# Changes to a minibinder against a Txe/YoeB family toxin

Target, a Txe/YoeB family addiction module toxin from uncultured Succinatimonas sp.: MMKIWSPKAWKDYENWIDTDIKTVKRINKLLKDIERCAPGSPTVGKAEKLKYSNQGLLSIRIDKKNRLIYRIEQEGLYIISCCGHYD

Starting design, a 91-residue minibinder: METRSEVVARRMRRALARYPLPTTRQPLRSLMIDFFLILFDAEDEGMTPEEVEAAFDRFYRAFRRTNGGRERVKRAFRALRAARRLLRRAR

Predicted complex (target, then binder):
Amino acid sequence: MMKIWSPKAWKDYENWIDTDIKTVKRINKLLKDIERCAPGSPTVGKAEKLKYSNQGLLSIRIDKKNRLIYRIEQEGLYIISCCGHYD
Amino acid sequence: METRSEVVARRMRRALARYPLPTTRQPLRSLMIDFFLILFDAEDEGMTPEEVEAAFDRFYRAFRRTNGGRERVKRAFRALRAARRLLRRAR
């Protein structure tokens, strides 16, 4: 599956590379699980739909403060944000 | 018998084959993520940071000769090197 990073999401990821490599490791595991998992897997089943977005955005926990915000489309996995929580 | 470095290089070649022309930003980013996964697994399996660096440098030199001076790919690999150094320091 192709991964398509928003400008914000890629900047978030690069910032994690510079500041907290354990978070990079967690994000990479989440992305791998999303790419390989059927609907209903434990990782994918923890994803929550963002109720105030009509774009089908999903949120999954990175840690206490941070969420991975993403969308699955026909052409690939769109990564919207990987720093901060729903706002 | 395949050395640890040869395993890492083989896995990197397989990841590269998924993106035969990684000349745009999004395929290059995907390849970089796959390389991170390979390098993290190698360290978790007991490769020293020096062995991991050597394996990546060997792969990168071979890749660079084969693919010429593709600047976007070189920048992605430079960033990956920086990330690996930070991983070693975080231990």

The site spans the target's N-terminal strand and nearby helices, and the binder meets it mainly through helix 2. Binder Q26, P27, R29, M32 and I33 cover the region around target M2, I4, W5, W10 and Y13. Binder F36, L37, F40 and D44 continue across target I17 to N28, while L86 and L87 reach in from helix 4.

None of these binders has been made or assayed, so all structures and outcomes are computed. Every change is to the binder, and each mutant is compared with the current lead, initially the starting design.

## 1. I33L and D44F

With I33L and D44F, the mutant is expected to be a weaker binder. I33 lies against target W5 and Y13, and D44 forms a salt bridge with target K25. Leucine branches differently and phenylalanine cannot pair with a charge, so either could matter. The mutant has no dependable placement on the target.

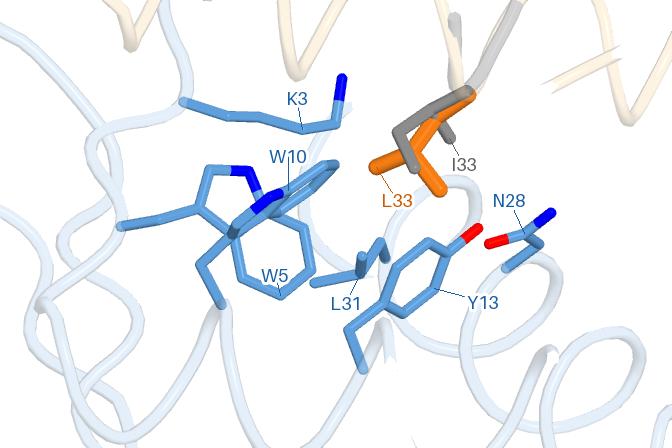
I33L, overlaid on the earlier pose near target W5, W10 and Y13, with the old side chain gray, the new one orange and target residues blue. These views use one predicted model apiece and draw its polar contacts as dashes; some don't hold up in repeat predictions, and the text doesn't count them.

## 2. R18I and S30Q

R18I with S30Q comes out behind in the prediction. R18, in helix 1, has no lasting target contact, and S30 only grazes target K3. Glutamine may be too long for that spot, but the mutant's position is too uncertain to tell.

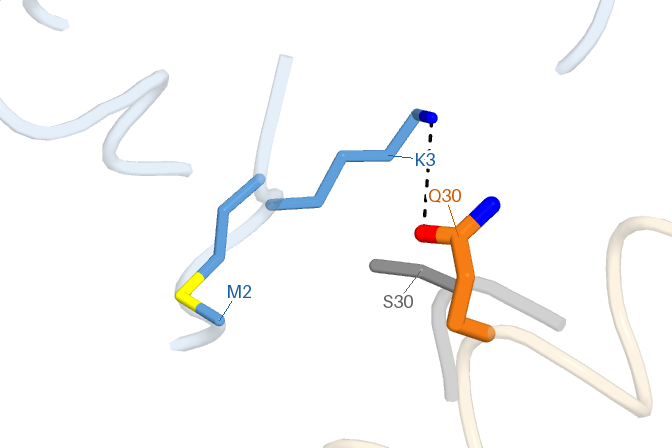
S30Q beside target M2 and K3.

## 3. Q26K and F40W

The Q26K, F40W mutant is expected to be a much weaker binder, and its docking is unresolved. Q26 touches target I4 and hydrogen-bonds to the W5 backbone, while F40 rests on target I21, V24 and K25. Lysine cannot accept a hydrogen bond as an amide can, and tryptophan may overfill the phenylalanine's space.

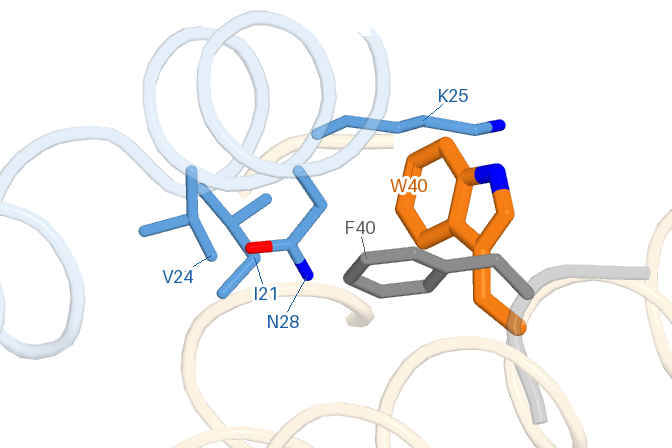
F40W, overlaid on the earlier pose, with target I21, V24 and K25.

## 4. R29I and L37A

Combining R29I and L37A puts the mutant behind in the prediction. R29 lies along target W5 and W10, and L37 meets target N28. No reliable pose emerges, perhaps because both replacements shorten the binder's reach. Isoleucine also lacks the flat, charged tip that suits arginine to aromatic rings.

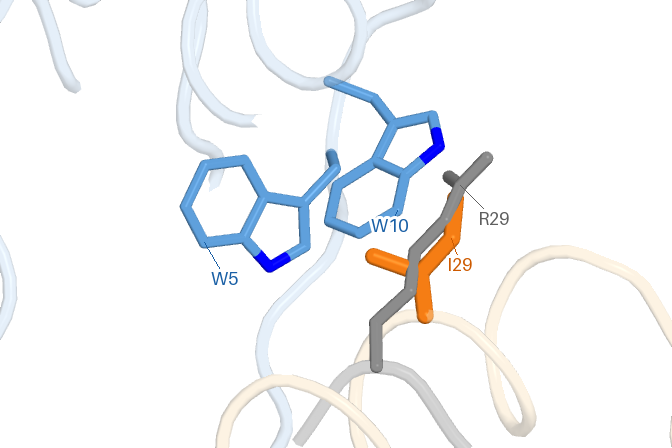
R29I next to target W5 and W10.

## 5. S30Y and M32L

S30Y plus M32L is expected to bind much more weakly. A large ring replaces the serine skimming target K3, and a branched side chain replaces the flexible methionine on target W10. Either might crowd the surface, though the new contacts cannot be established.

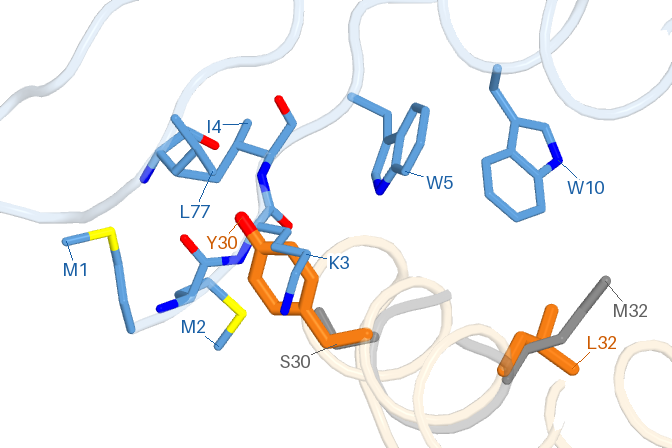
S30Y and M32L, overlaid on the earlier pose, near target K3, W5 and W10.

## 6. L37F and D44T

L37F and D44T leave the predicted binding about unchanged. F37 extends the leucine's contact with target N28 to L31 and K32, while T44 touches target K25 without the salt bridge. The binder shifts, pairing D34 with target K3 but losing contacts such as R29 with target W5. Gains and losses may cancel, and the starting design remains the current lead.

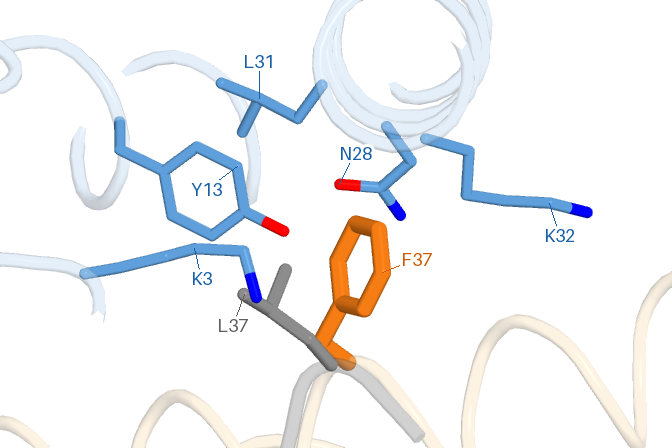
L37F with target N28, L31 and K32, the old binder overlaid on the new pose.

## 7. F40V and D44L

The mutant carrying F40V and D44L falls far behind in the prediction and cannot be placed reliably. Valine offers much less surface than F40 to target I21, V24 and K25, and leucine gives up the K25 salt bridge. Since mutant 6 tolerates losing that bridge, the missing ring is the likelier cause.

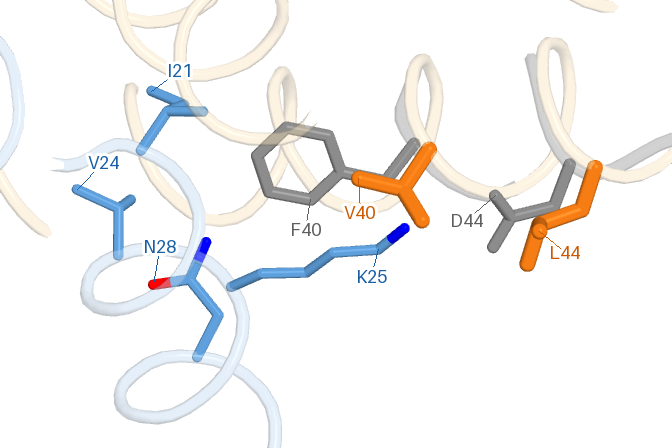
F40V and D44L, overlaid on the earlier pose, facing target I21, V24 and K25.

## 8. F36I and L86D

A much weaker binder is expected from F36I and L86D. F36 covers target Y13 and I17, and L86 touches target I17 and D18. The binding arrangement becomes uncertain, plausibly because the aromatic ring is gone or because aspartate brings a negative charge beside target D18.

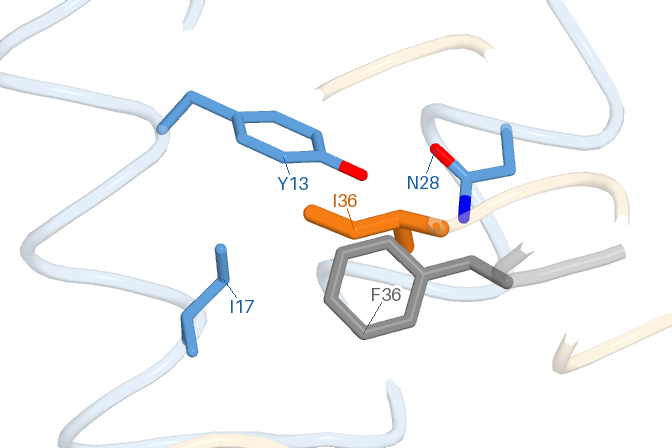
F36I near target Y13, I17 and N28.

## 9. A17E and L37T

A17E with L37T comes out far ahead in the prediction and becomes the current lead. Position 17, in helix 1, has no steady target contact before or after. L37 simply rests against target N28, whereas T37 hydrogen-bonds to it, a plausible better match for an amide. Binder D41 gains a salt bridge with target K32, R89 bonds to the target I17 backbone, and L86 trades target D18 for I21. The contacts point toward T37, but neither change is tested alone.

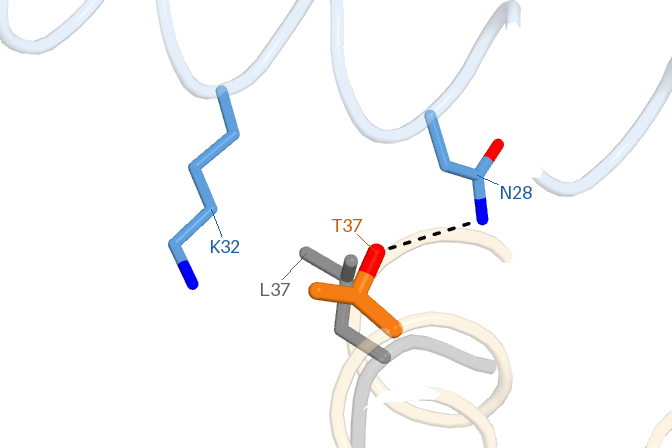
L37T with target N28 and K32.

## 10. Q26D and R29L

Adding Q26D and R29L is expected to weaken binding greatly. D26 still touches target I4 but loses glutamine's hydrogen bond to the W5 backbone. L29 stays against target W5 and W10, without arginine's charge. New bonds from binder S30 and D34 to target K3 apparently fail to compensate.

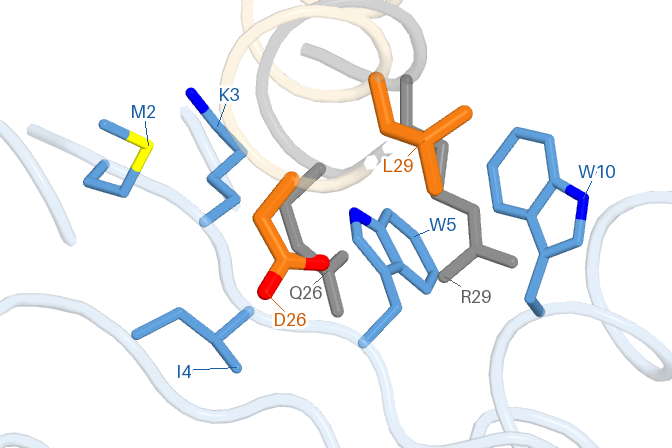
Q26D and R29L alongside target I4, W5 and W10.

## 11. P22A and V73K

The P22A, V73K mutant is expected to be a stronger binder, and both changes carry forward. Neither the loop position 22 nor the helix 4 position 73 holds a target contact, before or after. Binder R89 even loses its hydrogen bonds to the backbone of target I17 and D18, so the contacts do not explain the gain.

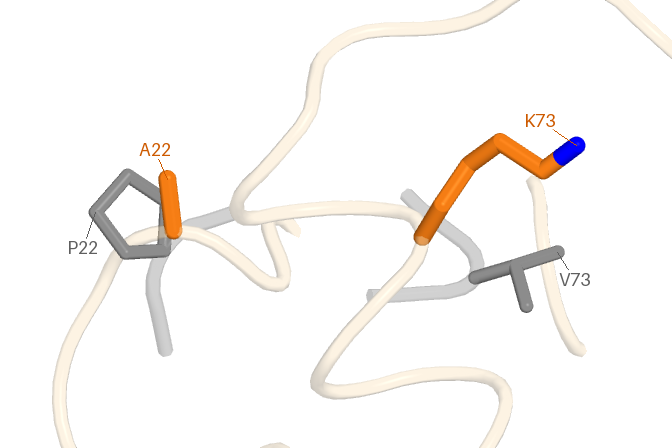
P22A and V73K, with no target residue near enough to draw.

## 12. F36R and R89K

F36R with R89K runs about level with the current lead in the prediction. R36 only brushes target Y13, I17 and their neighbors, where F36 sits snugly. K89 keeps the salt bridge to target D18 and bonds to the I17 backbone, but gives up arginine's contact with I21. Added contacts from binder P27 and I33 to the target's N-terminal end may offset the losses. Neither change is kept.

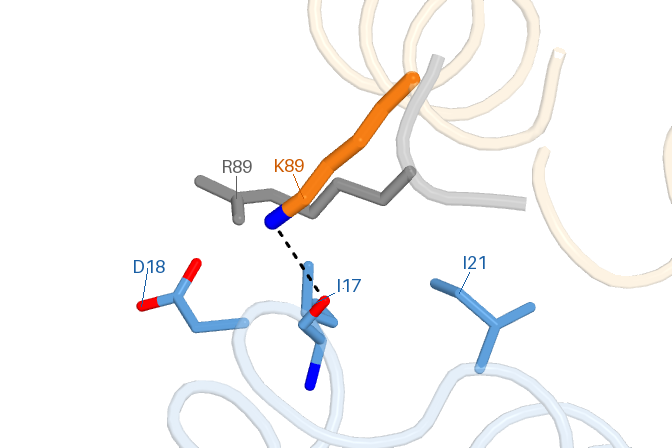
R89K beside target I17, D18 and I21.

## 13. I33Q and A90L

I33Q and A90L together come out behind in the prediction. Q33 keeps isoleucine's contacts with target W5 and Y13, reaches L31, and hydrogen-bonds to K3 and N28. L90, like the alanine, only skims target I21. The extra contacts do not explain the loss, though burying an amide among aromatic rings may cost more than its bonds repay.

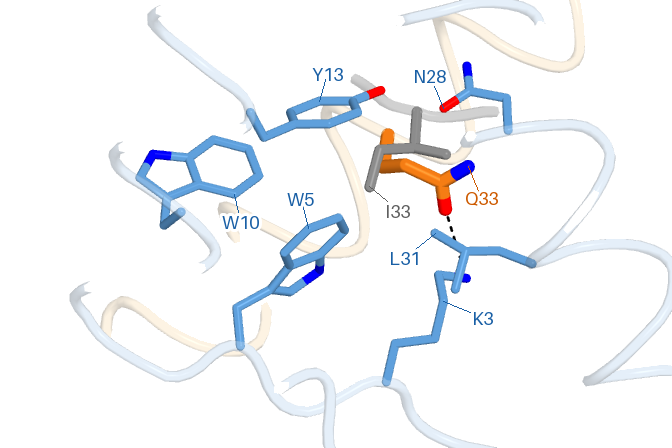
I33Q among target K3, W5, Y13 and N28.

## 14. S30N and I33A

With S30N and I33A, a stronger binder is expected, and it takes over as the current lead. S30 has no steady contact, but N30 lies against target K3 and hydrogen-bonds to its backbone and to W5. A33 gives up target W5, keeps Y13 and bonds through its own backbone to N28. Binder R29 also gains a bond to the target W5 backbone, and R89 regains its bond to the I17 backbone. The smaller residue 33 may let helix 2 settle closer, although the two effects cannot be separated.

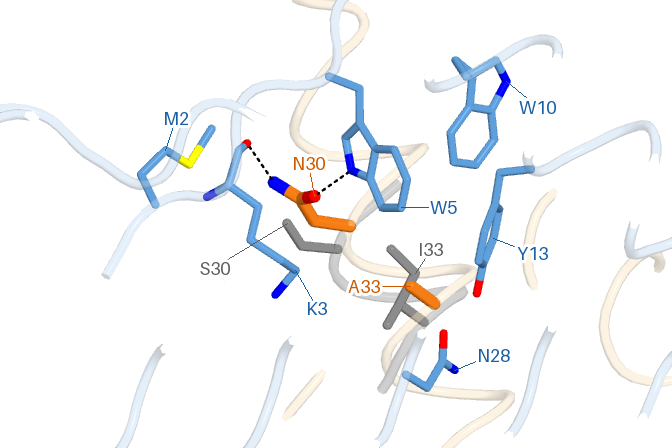
I33A and S30N near target K3, W5, Y13 and N28.

## 15. R70P and A82R

R70P with A82R lands far behind in the prediction. Neither original residue has a steady target contact. R82 now touches target I17 and forms a salt bridge with D18, but binder F36 loses target Y13 and R89 no longer rests on D18. The new arginine may disturb these contacts, and P70, still off the interface, may destabilize helix 4.

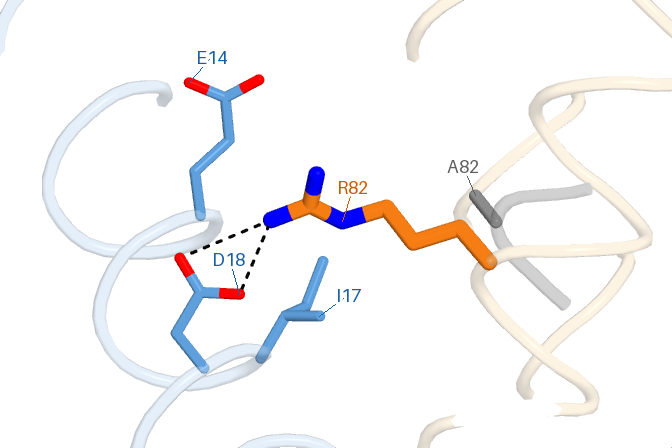
A82R with target E14, I17 and D18.

## 16. R29I and F36Y

The R29I, F36Y mutant is expected to be a far weaker binder. I29 still meets target W5 and W10 but loses arginine's bond to the W5 backbone. Y36 adds target W10 to phenylalanine's Y13 and I17. Meanwhile, binder A33 and T37 lose their hydrogen bonds to target N28, suggesting that helix 2 sits less well.

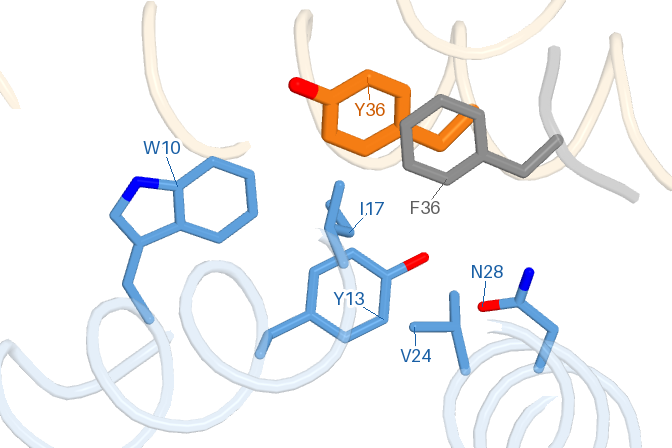
F36Y against target W10, Y13 and I17.

## 17. T24A and A90L

T24A and A90L make little difference to the prediction and are not carried forward. Loop position 24 stays off the interface. L90 reaches target I21, which A90 does not, with no evident benefit. This hints that I33Q is the costlier change in mutant 13, although the backgrounds differ.

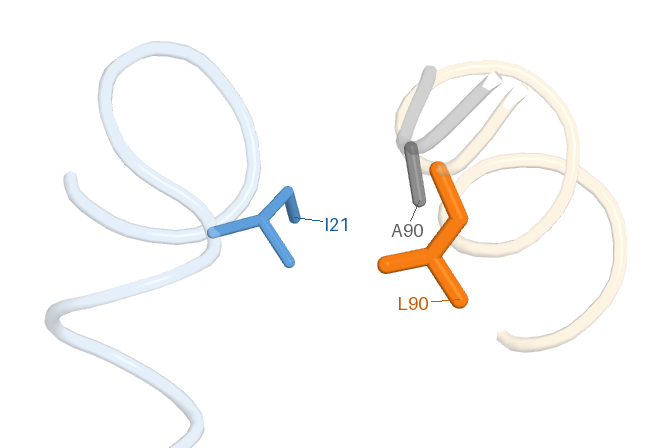
A90L next to target I21.

## 18. M32V and A82R

Much weaker binding is expected with M32V and A82R. V32 retains methionine's contact with target W10, though valine is shorter and less suited to a helix. R82 again touches target I17 and pairs with D18, while binder F36 loses target Y13 and R89 loses contacts with I17 and D18. The resemblance to mutant 15 casts suspicion on R82.

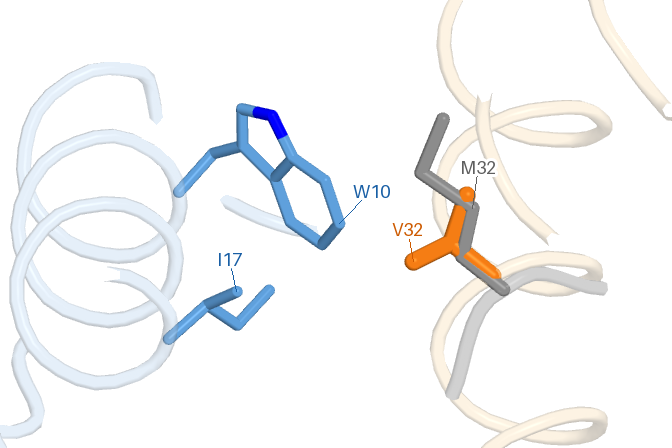
M32V with target W10 and I17.

## 19. P20L and A54E

P20L plus A54E comes out far behind in the prediction. Neither position, in a loop and helix 3 respectively, has a steady target contact before or after. Binder L86 moves from target I21 to I17, and R89 loses contacts with target I17 and D18. An indirect effect on the fold is possible, but the cause is unclear.

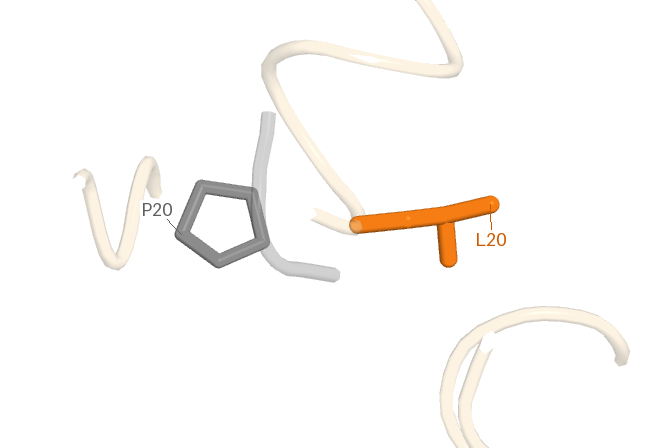
P20L, with no target residue close enough to show.

## The resulting design

The best design overall is mutant 14, which carries A17E, P22A, S30N, I33A, L37T and V73K. It is expected to be a much stronger binder than the starting design, and its interface is predicted with confidence.

Final sequence: METRSEVVARRMRRALERYPLATTRQPLRNLMADFFTILFDAEDEGMTPEEVEAAFDRFYRAFRRTNGGRERKKRAFRALRAARRLLRRAR

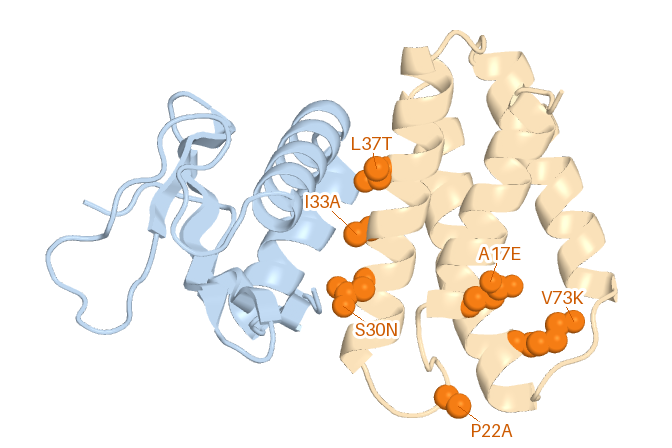
The whole final complex, with the target pale blue, the binder pale orange and side chains that differ from the start as orange spheres.

## What this target wants

The predictions favor a helix that combines hydrogen bonds with close nonpolar contact. Along the target's K3 to W5 strand, they favor amides at binder positions 26 and 30, with R29 and M32 against target W10. In the middle, they favor a small residue at 33 and a short hydrogen-bonding one at 37, both engaging target N28.

F36 covers target Y13 and I17, and F40 covers I21, V24 and K25. Binder D34, D41 and D44 pair with target K3, K32 and K25 respectively, although the last bridge appears dispensable. From helix 4, L86 meets target I21 and R89 meets I17 and D18.

Because changes come in pairs, individual preferences remain inferences. The predictions disfavor every tested replacement of Q26, R29, M32 and F40, along with glutamine or tyrosine at 30, leucine or glutamine at 33, and arginine at 82. An added hydrogen bond or salt bridge does not guarantee a better prediction, and positions away from the interface can move it in either direction.